The target is a DUF4254 domain-containing protein from Nocardia.

Target sequence: MTGDLPDTEGARVATVSPLLVLEGGGAEVIGELPTAEMLLRMVRDSRPAAHPLDPLARQLAELHTGAAQSHDAEYRRAADVSRRETVRVIDRWIEAHVPQHRHGTAIHTETVGSVIDRLMAAYARAAHLLETATDDLAVHAAWFRVAELVNGFDDLAAAITHGERRLPTSA

Starting binder sequence: DDDDDDRDRRAKRAARELLREELERRLEVAQGLFREEQEEALEVIAPNGEDVDDYIEAFENGLELLREAFEELIEAFERSFDDDD

This is the structural model for those sequences.
């Protein structure tokens, strides 16, 4: 006799497939990576996406927020599975649509989707601490971490885009 | 190394800007909610001939207090990231 596993609301937090999120955008292929600012604006606002990856970044931020607030291990496990799938979809989109210069870029130990995931986790934590922390140092440290990842992502995006060229000088 | 110092200074500037923008956005949302509440209250008060001016003044004072609280918060965090000393 096999019993059905209990179905919890927490286990269904990420019911929207990342492929449906990406397909639902319907946007023309841009051929460029988003900036960190574009990703953060999507996470903050309900405005239309400026980049096809923006809603996936929002989904990552929501998964991090839900996992951090849940005491249900099954919920956290399901969120982790959905988060990893979302990262995989981001990376596949980038491989398919963003021209990549193969020389030099092989030194990245982390995929672009993984970097976006870390940025979204840091933002979700920093935003939460701003509402709940009584310790200014924790708030400052959390936002410093977001800034490091913002700068790191933008530098990575520039390197991927201009891997065979020098970084542009200020204009 | 030396690169770590430059990276830290750049990150401090970015953190200051990101936090300022986050707080300014939250203030805008809060102000919008206050204005919506004021409009709803006036729809009830005005037809009944109540003292509309007193209600408007109370809401405008609330908006000003909210703005001032956010400005103090922004200034405190900016001083914290302005590591001149």
């Amino acid at each position: 006799m096999t019993g059905d596993l209990p179905d919890t609301e927490g286990a269904r937090v990420a019911t929207v497939s990342p492929l449906l999120v990406l397909e639902g955008g319907g946007a023309e292929v841009i051929g460029e990576l988003p900036t960190a600012e574009m990703l953060l604006r999507m996470v903050r606002d309900s405005r239309p996406a400026a980049h096809p990856l923006d809603p996936l970044a929002r989904q990552l931020a929501e998964l991090h927020t839900g996992a951090a607030q849940s005491h249900d291990a099954e919920y956290r496990r399901a969120a982790d599975v959905s988060r990893r799938e979302t990262v995989r979809v981001i990376d596949r989109w980038i491989e398919a649509h963003v021209p990549q210069h193969r020389h030099g870029t092989a030194i990245h130990t982390e995929t672009v989707g993984s970097v976006i995931d870390r940025l979204m986790a840091a933002y979700a934590r920093a935003a939460h601490l701003l509402e709940t922390a009584t310790d200014d140092l924790a708030v400052h440290a959390a936002w410093f971490r977001v800034a490091e990842l913002v700068n790191g992502f933008d530098d990575l995006a520039a390197a991927i885009t201009h891997g065979e060229r020098r970084l542009p000088t200020s204009a | 190394d030396d690169d770590d110092d430059d990276r830290d200074r750049r990150a401090k500037r970015a953190a200051r800007e990101l936090l300022r923008e986050e707080l300014e956005r939250r203030l805008e949302v809060a102000q919008g909610l206050f204005r919506e509440e004021q409009e709803e209250a006036l729809e009830v008060i005005a037809p009944n001939g109540e003292d509309v001016d007193d209600y408007i003044e109370a809401f405008e004072n609330g908006l000003e207090l909210l703005r001032e609280a956010f400005e103090e918060l922004i200034e405190a965090f900016e001083r914290s990231f302005d590591d001149d000393d």

Every structure and binding outcome here comes from computation, not from measurement.

## Mutant 1

The binder receives p.Arg10Asn + p.Leu19Lys + p.Arg26Pro + p.Ser80Glu. Its two arginines form salt bridges with target Asp155 and Glu131, Leu19 touches target Leu130 and Trp143, and Ser80 hydrogen-bonds to target His140. The mutant ranks far lower than the start. No reliable pose emerges; proline may disrupt the first helix, and lysine probably suits the hydrophobic surface poorly.

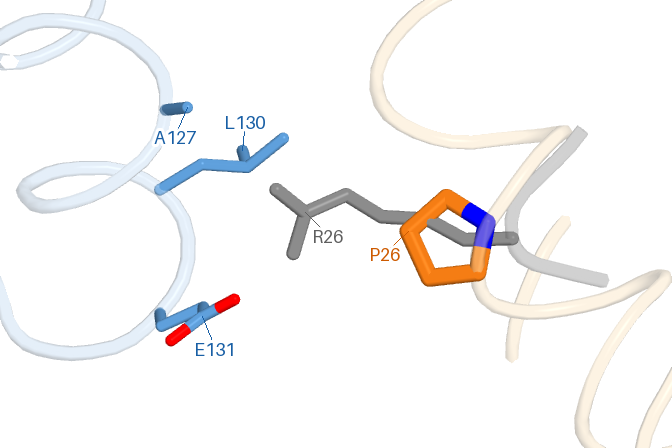
p.Arg26Pro overlaid on the earlier pose, with the old side chain gray, the new one orange, and target Ala127, Leu130 and Glu131 blue. Each close-up shows one of several predicted models, with close polar atoms joined by dashes; the discussion ignores those that don't recur across predictions.

## Mutant 2

In p.Lys12Asn + p.Ala14Arg, the original lysine rests on target Phe144, while the alanine grazes target Ala147 and Asn151. The mutant is predicted to bind more tightly and becomes the best design so far. Asn12 keeps the Phe144 contact. Arg14 reaches target Ala147 and Val150, hydrogen-bonds to Asn151 and pairs with Asp154, which may explain the gain.

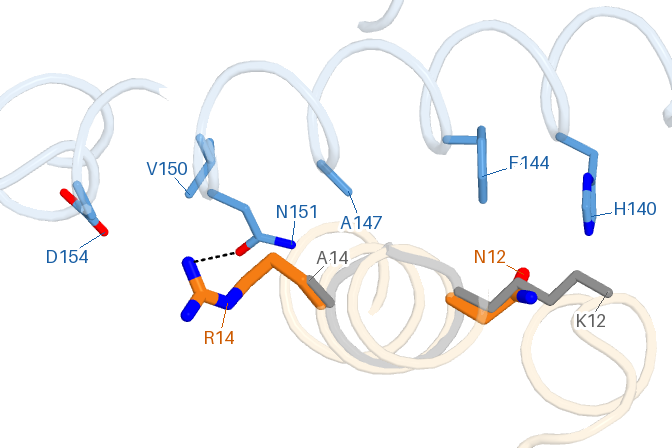
p.Lys12Asn + p.Ala14Arg beside target Phe144, Ala147, Asn151 and Asp154.

## Mutant 3

Next comes p.Arg10Asn + p.Leu18Lys + p.Arg26Leu + p.Ser80Thr. Binder Leu18 lies against target Trp143, Val146, Ala147 and Val150, and both arginines make salt bridges. The set is predicted to be severely damaging. The binder cannot be placed reliably, plausibly because a charge enters a hydrophobic patch as two ion pairs disappear.

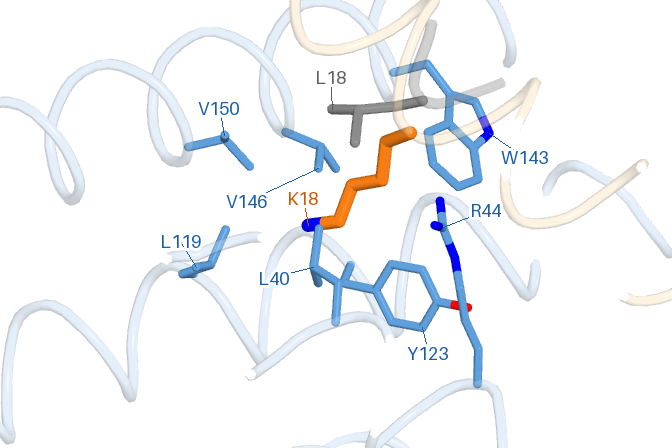
p.Leu18Lys on the earlier pose, near target Trp143, Val146 and Val150.

## Mutant 4

Before p.Glu22Ile + p.Leu23Trp + p.Phe81Tyr, binder Glu22 pairs with target Arg44 and hydrogen-bonds to target Tyr123; the other two touch target Leu130 and His140. Predicted binding is weaker. Tyr81 adds a hydrogen bond to the His140 backbone, but Ile22 offers only packing, perhaps too little to replace glutamate's polar contacts.

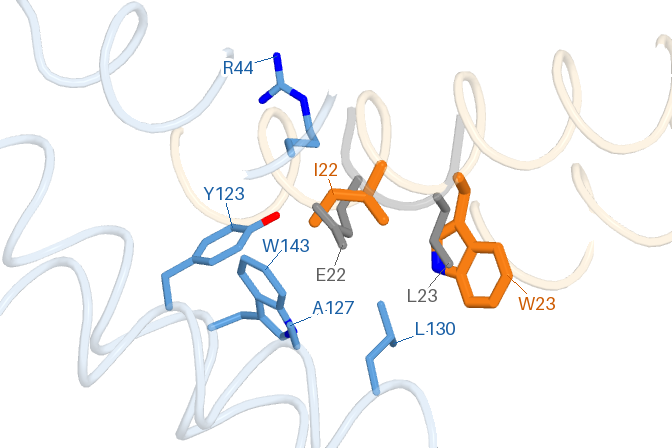
p.Glu22Ile + p.Leu23Trp with target Arg44, Tyr123, Leu130 and Trp143.

## Mutant 5

The set p.Arg14Met + p.Leu18Asp + p.Phe77His + p.Ser80Leu replaces the partner of target Asp154, the leucine on target Trp143 and the ring on target Leu130 and Val139. It ranks far lower, without a dependable pose. Burying aspartate at position 18 is a likely cost, though it is not tested alone.

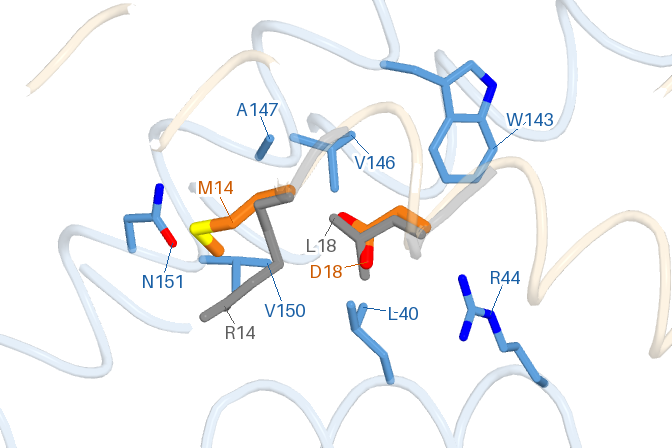
p.Arg14Met + p.Leu18Asp on the earlier pose, near target Trp143, Val146 and Asn151.

## Mutant 6

With p.Asn12Trp + p.Ala15Met + p.Leu19Tyr + p.Leu23Trp, side chains facing target Phe144, Trp143 and Leu130 all grow. The mutant is predicted to bind more weakly. Met15 gains packing, but binder Phe77 leaves target Leu130 and Val139 for His140, suggesting that the bulk displaces the second helix.

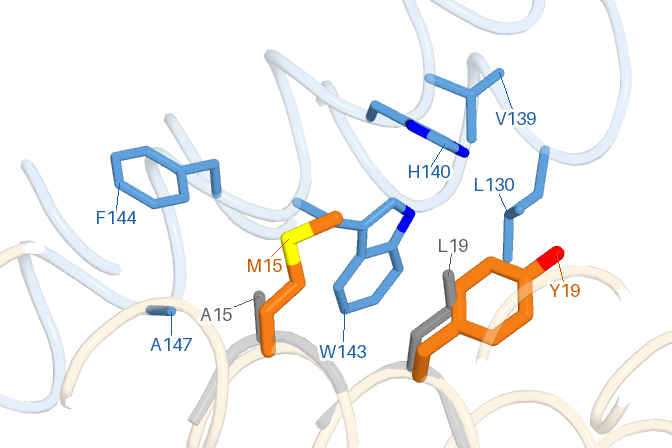
p.Ala15Met + p.Leu19Tyr beside target Leu130, His140, Trp143 and Phe144.

## Mutant 7

Consider p.Asp8Val + p.Ala15Tyr + p.Arg25Asp + p.Arg26Glu. Binder Asp8 sits near target Glu148, Ala15 skims target Trp143, and the arginines meet target Asp45 and Glu131. Binding is predicted to be much weaker. Although Tyr15 gains aromatic contacts, Asp25 and Glu26 now face acidic residues and are probably repelled.

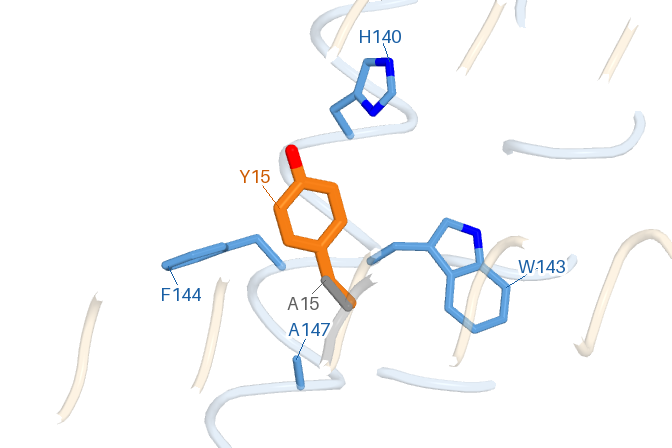
p.Ala15Tyr among target His140, Trp143 and Phe144.

## Mutant 8

The substitutions are p.Asp8Arg + p.Ala11Ile + p.Arg25His + p.Ala76His. Binder Asp8 neighbours the like-charged target Glu148, Ala11 touches target Phe144, Arg25 contacts target Arg44 and Asp45, and Ala76 has no stable partner. The combination is predicted to be advantageous and is carried forward.

Arg8 and Ile11 both lie on target Phe144, with Ile11 extending to Ala147 and Glu148. His25 retains a hydrogen bond to the target Arg44 backbone, and His76 makes one to target Asp136. Fuller packing and less repulsion may outweigh the loss of binder Arg10's salt bridge.

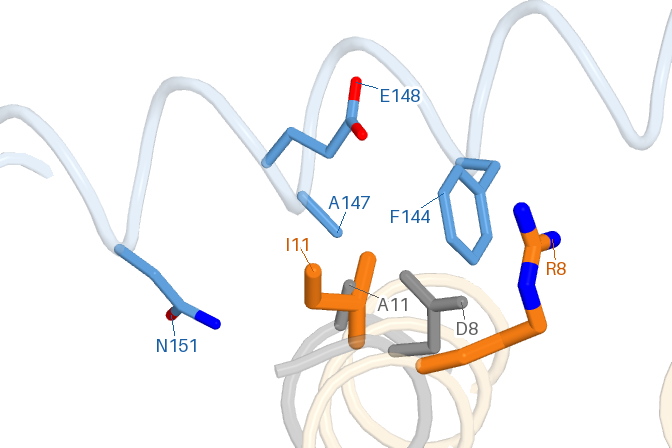
p.Asp8Arg + p.Ala11Ile with target Phe144, Ala147 and Glu148.

## Mutant 9

In p.Asn12Met + p.Arg14Asn + p.Glu21Trp, the outgoing residues respectively hydrogen-bond to target His140, touch target Ala147 and brush target Arg44. The mutant ranks lower. Trp21 spreads over target Leu40, Arg41 and Arg44, but this apparently cannot offset losing the His140 bond and binder Ala15's contact with target Trp143.

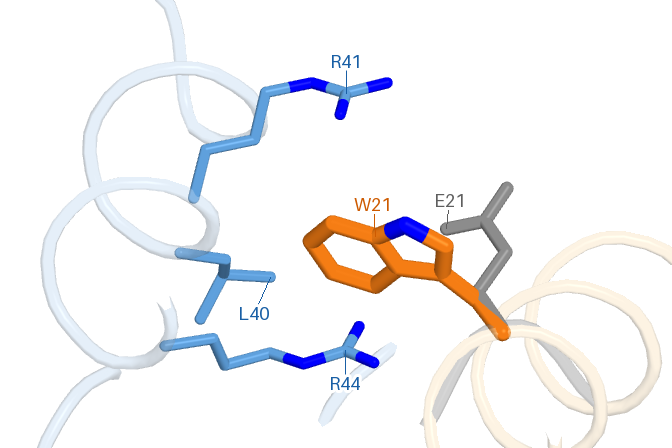
p.Glu21Trp beside target Leu40, Arg41 and Arg44.

## Mutant 10

Here p.Arg8Val + p.Leu18Arg + p.Leu19Phe + p.Arg26Phe replaces both leucines on target Trp143, plus the arginines at target Phe144 and Glu131. The predicted effect is very damaging. No trustworthy pose is found, and a charge at binder position 18 is again a suspect.

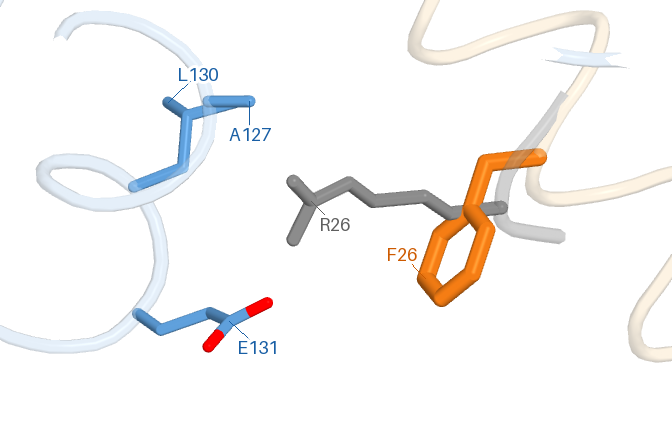
p.Arg26Phe on the earlier pose, near target Ala127, Leu130 and Glu131.

## Mutant 11

The set p.Asn12Asp + p.Leu19Gln + p.His25Phe alters the hydrogen-bond partners of target His140 and Arg44, and a leucine on target Leu130 and Trp143. It is predicted to bind more weakly. Both hydrogen bonds vanish, and polar Gln19 inherits hydrophobic neighbours; either could contribute.

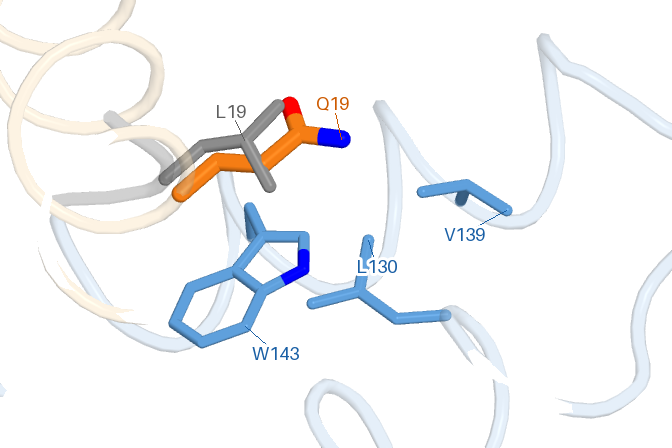
p.Leu19Gln with target Leu130, Val139 and Trp143.

## Mutant 12

With p.Glu22Tyr + p.Arg26Met + p.Phe77Tyr, the binder changes residues that pair with target Arg44 and Glu131, and the ring on target Leu130 and Val139. This is predicted to be tolerated, ranking about level, and is not kept. Met26 makes no lasting contact, but Tyr22 lies against target Arg44, Tyr123, Ala127, Leu130 and Trp143. That packing, with new hydrogen bonds from binder Ser80 and Asp84 to target His140, may compensate for the salt bridges.

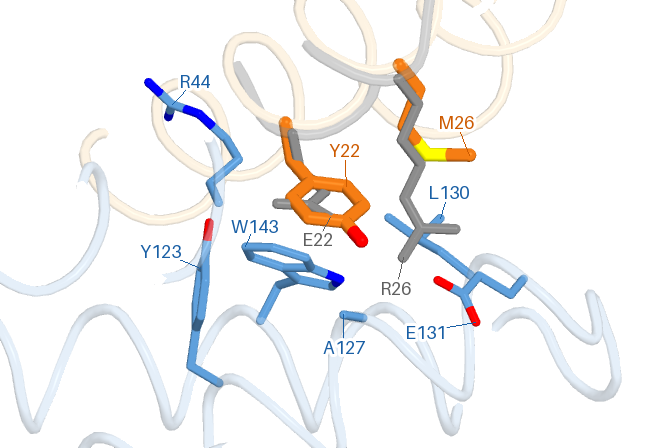
p.Glu22Tyr + p.Arg26Met near target Arg44, Tyr123, Glu131 and Trp143.

## Mutant 13

In p.Ile11Val + p.Glu22Leu + p.Phe81Tyr, the old residues engage the target at Phe144, at Arg44 and Tyr123, and at His140. The mutant ranks lower. Val11 keeps its neighbours, while Leu22 loses glutamate's polar bonds. An aliphatic residue may fit poorly here, although Tyr81, also present in mutant 4, could share the blame.

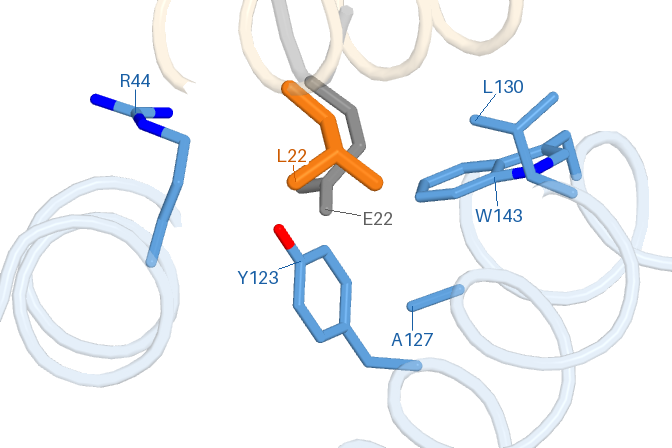
p.Glu22Leu beside target Arg44, Tyr123 and Trp143.

## Mutant 14

Next, p.Ile11Val + p.Ala15Ser + p.Leu19Thr + p.Phe77Leu changes residues resting on target Phe144, Trp143, Leu130 and Val139. Predicted binding is far weaker. The pose is uncertain, but smaller or more polar side chains presumably cover this hydrophobic surface less well.

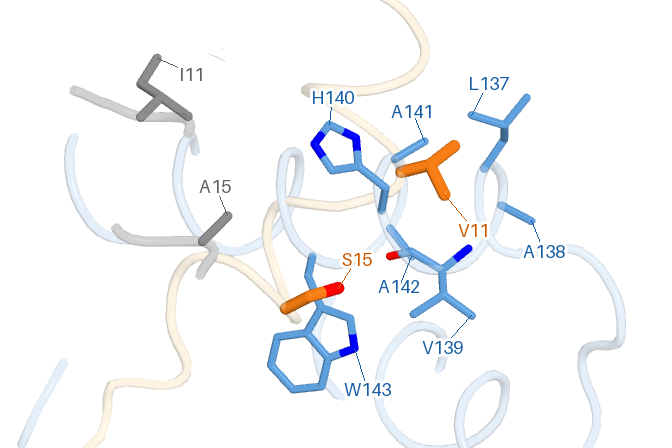
p.Ile11Val + p.Ala15Ser on the earlier pose, with target Val139, His140 and Trp143.

## Mutant 15

The substitutions p.Ala15Phe + p.Leu23Ala + p.Arg26Glu affect contacts with target Trp143, Leu130 and Glu131, respectively. They are predicted to be damaging. Phe15 stays on Trp143, but Ala23 and Glu26 disengage, and binder Arg8, Ile11 and Asn12 each lose a contact. The larger ring may shift the helix.

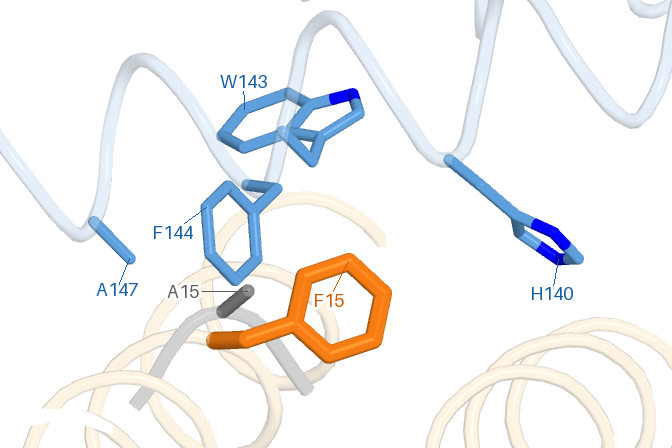
p.Ala15Phe among target His140, Trp143 and Phe144.

## Mutant 16

Before p.Leu19Phe + p.His25Phe + p.Arg26Gln, the leucine touches target Leu130 and Trp143, and the other two hydrogen-bond to the target backbone at Arg44 and Ala127. The mutant ranks lower. Phe19 additionally reaches target Val139, but binder Phe77 loses target Leu130, possibly through crowding. Both backbone bonds and the salt bridge to target Glu131 also go.

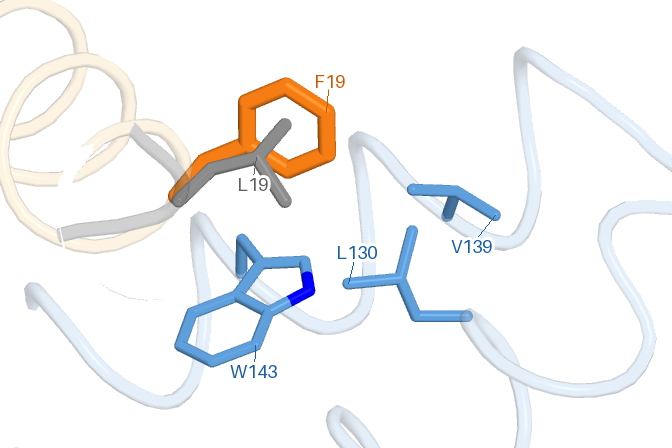
p.Leu19Phe with target Leu130, Val139 and Trp143.

## Mutant 17

In p.Asp6Glu + p.Ser80Phe + p.Asp84Leu, binder Asp6 has no stable target partner, while Ser80 and Asp84 only graze target His140. The mutant is predicted to bind more tightly and becomes the best design so far. Glu6 remains free, Phe80 covers target Asp136, Leu137 and His140, and Leu84 also meets His140. Binder Phe81 now reaches target Trp143, so broader packing by the second helix is the likely benefit.

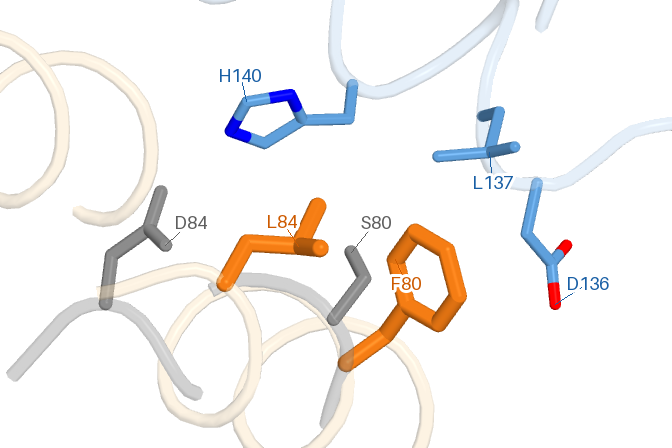
p.Ser80Phe + p.Asp84Leu beside target Asp136, Leu137 and His140.

## Mutant 18

The set p.Arg8Gln + p.Phe77Lys + p.Phe80Asn replaces the arginine on target Phe144 and two rings spanning target Leu130, Asp136, Leu137, Val139 and His140. It ranks far lower. Lys77 forms a salt bridge with target Asp136, which is also Asn80's only partner. The ion pair seems a poor exchange for the hydrophobic packing.

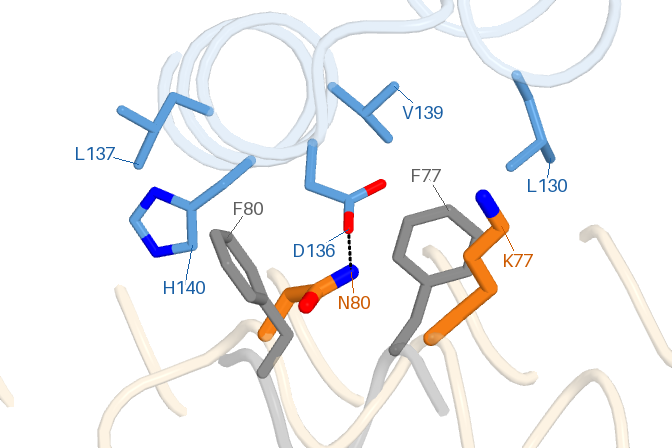
p.Phe77Lys + p.Phe80Asn near target Leu130, Asp136, Val139 and His140.

## What the target wants

Mutant 17 is the best overall and ranks far higher than the start. It carries p.Asp6Glu + p.Asp8Arg + p.Ala11Ile + p.Lys12Asn + p.Ala14Arg + p.Arg25His + p.Ala76His + p.Ser80Phe + p.Asp84Leu.

Final binder sequence: DDDDDERRRRINRRARELLREELEHRLEVAQGLFREEQEEALEVIAPNGEDVDDYIEAFENGLELLREAFEELIEHFERFFDDLD

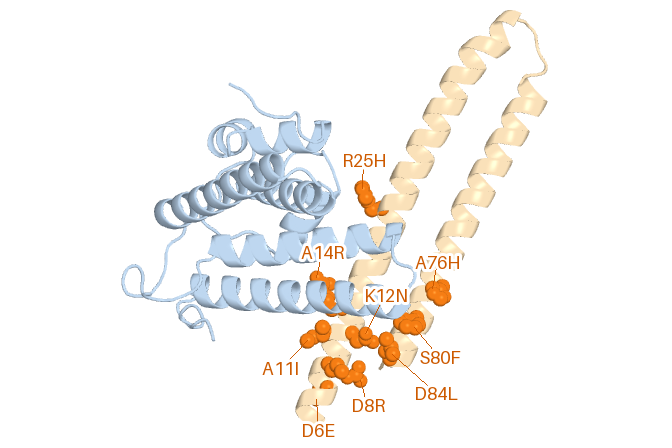
The final complex, with the target pale blue, the binder pale orange and side chains that differ from the start as orange spheres.

Because substitutions come in groups, preferences at single positions are inferences. The predictions favor hydrophobic cover from both binder helices. Ile11, a small Ala15, Leu18 and Leu19 fit around target Leu130, Trp143, Phe144 and Ala147, while binder Phe77, Phe80, Phe81 and Leu84 cover the target from Asp136 to Trp143.

Around this core, they favor polar partners: binder Asn12 for target His140, His76 for target Asp136, Glu22 and His25 for target Arg44, and Arg26 for target Glu131. Tyr22 and Met26 are tolerated together with Tyr77.

On the binder, the predictions disfavor charge at position 18, bulk at 15, polar or aromatic replacements at 19, aliphatic residues at 22, acids at 25 and 26, and trading the rings at 77 and 80 for flexible polar side chains.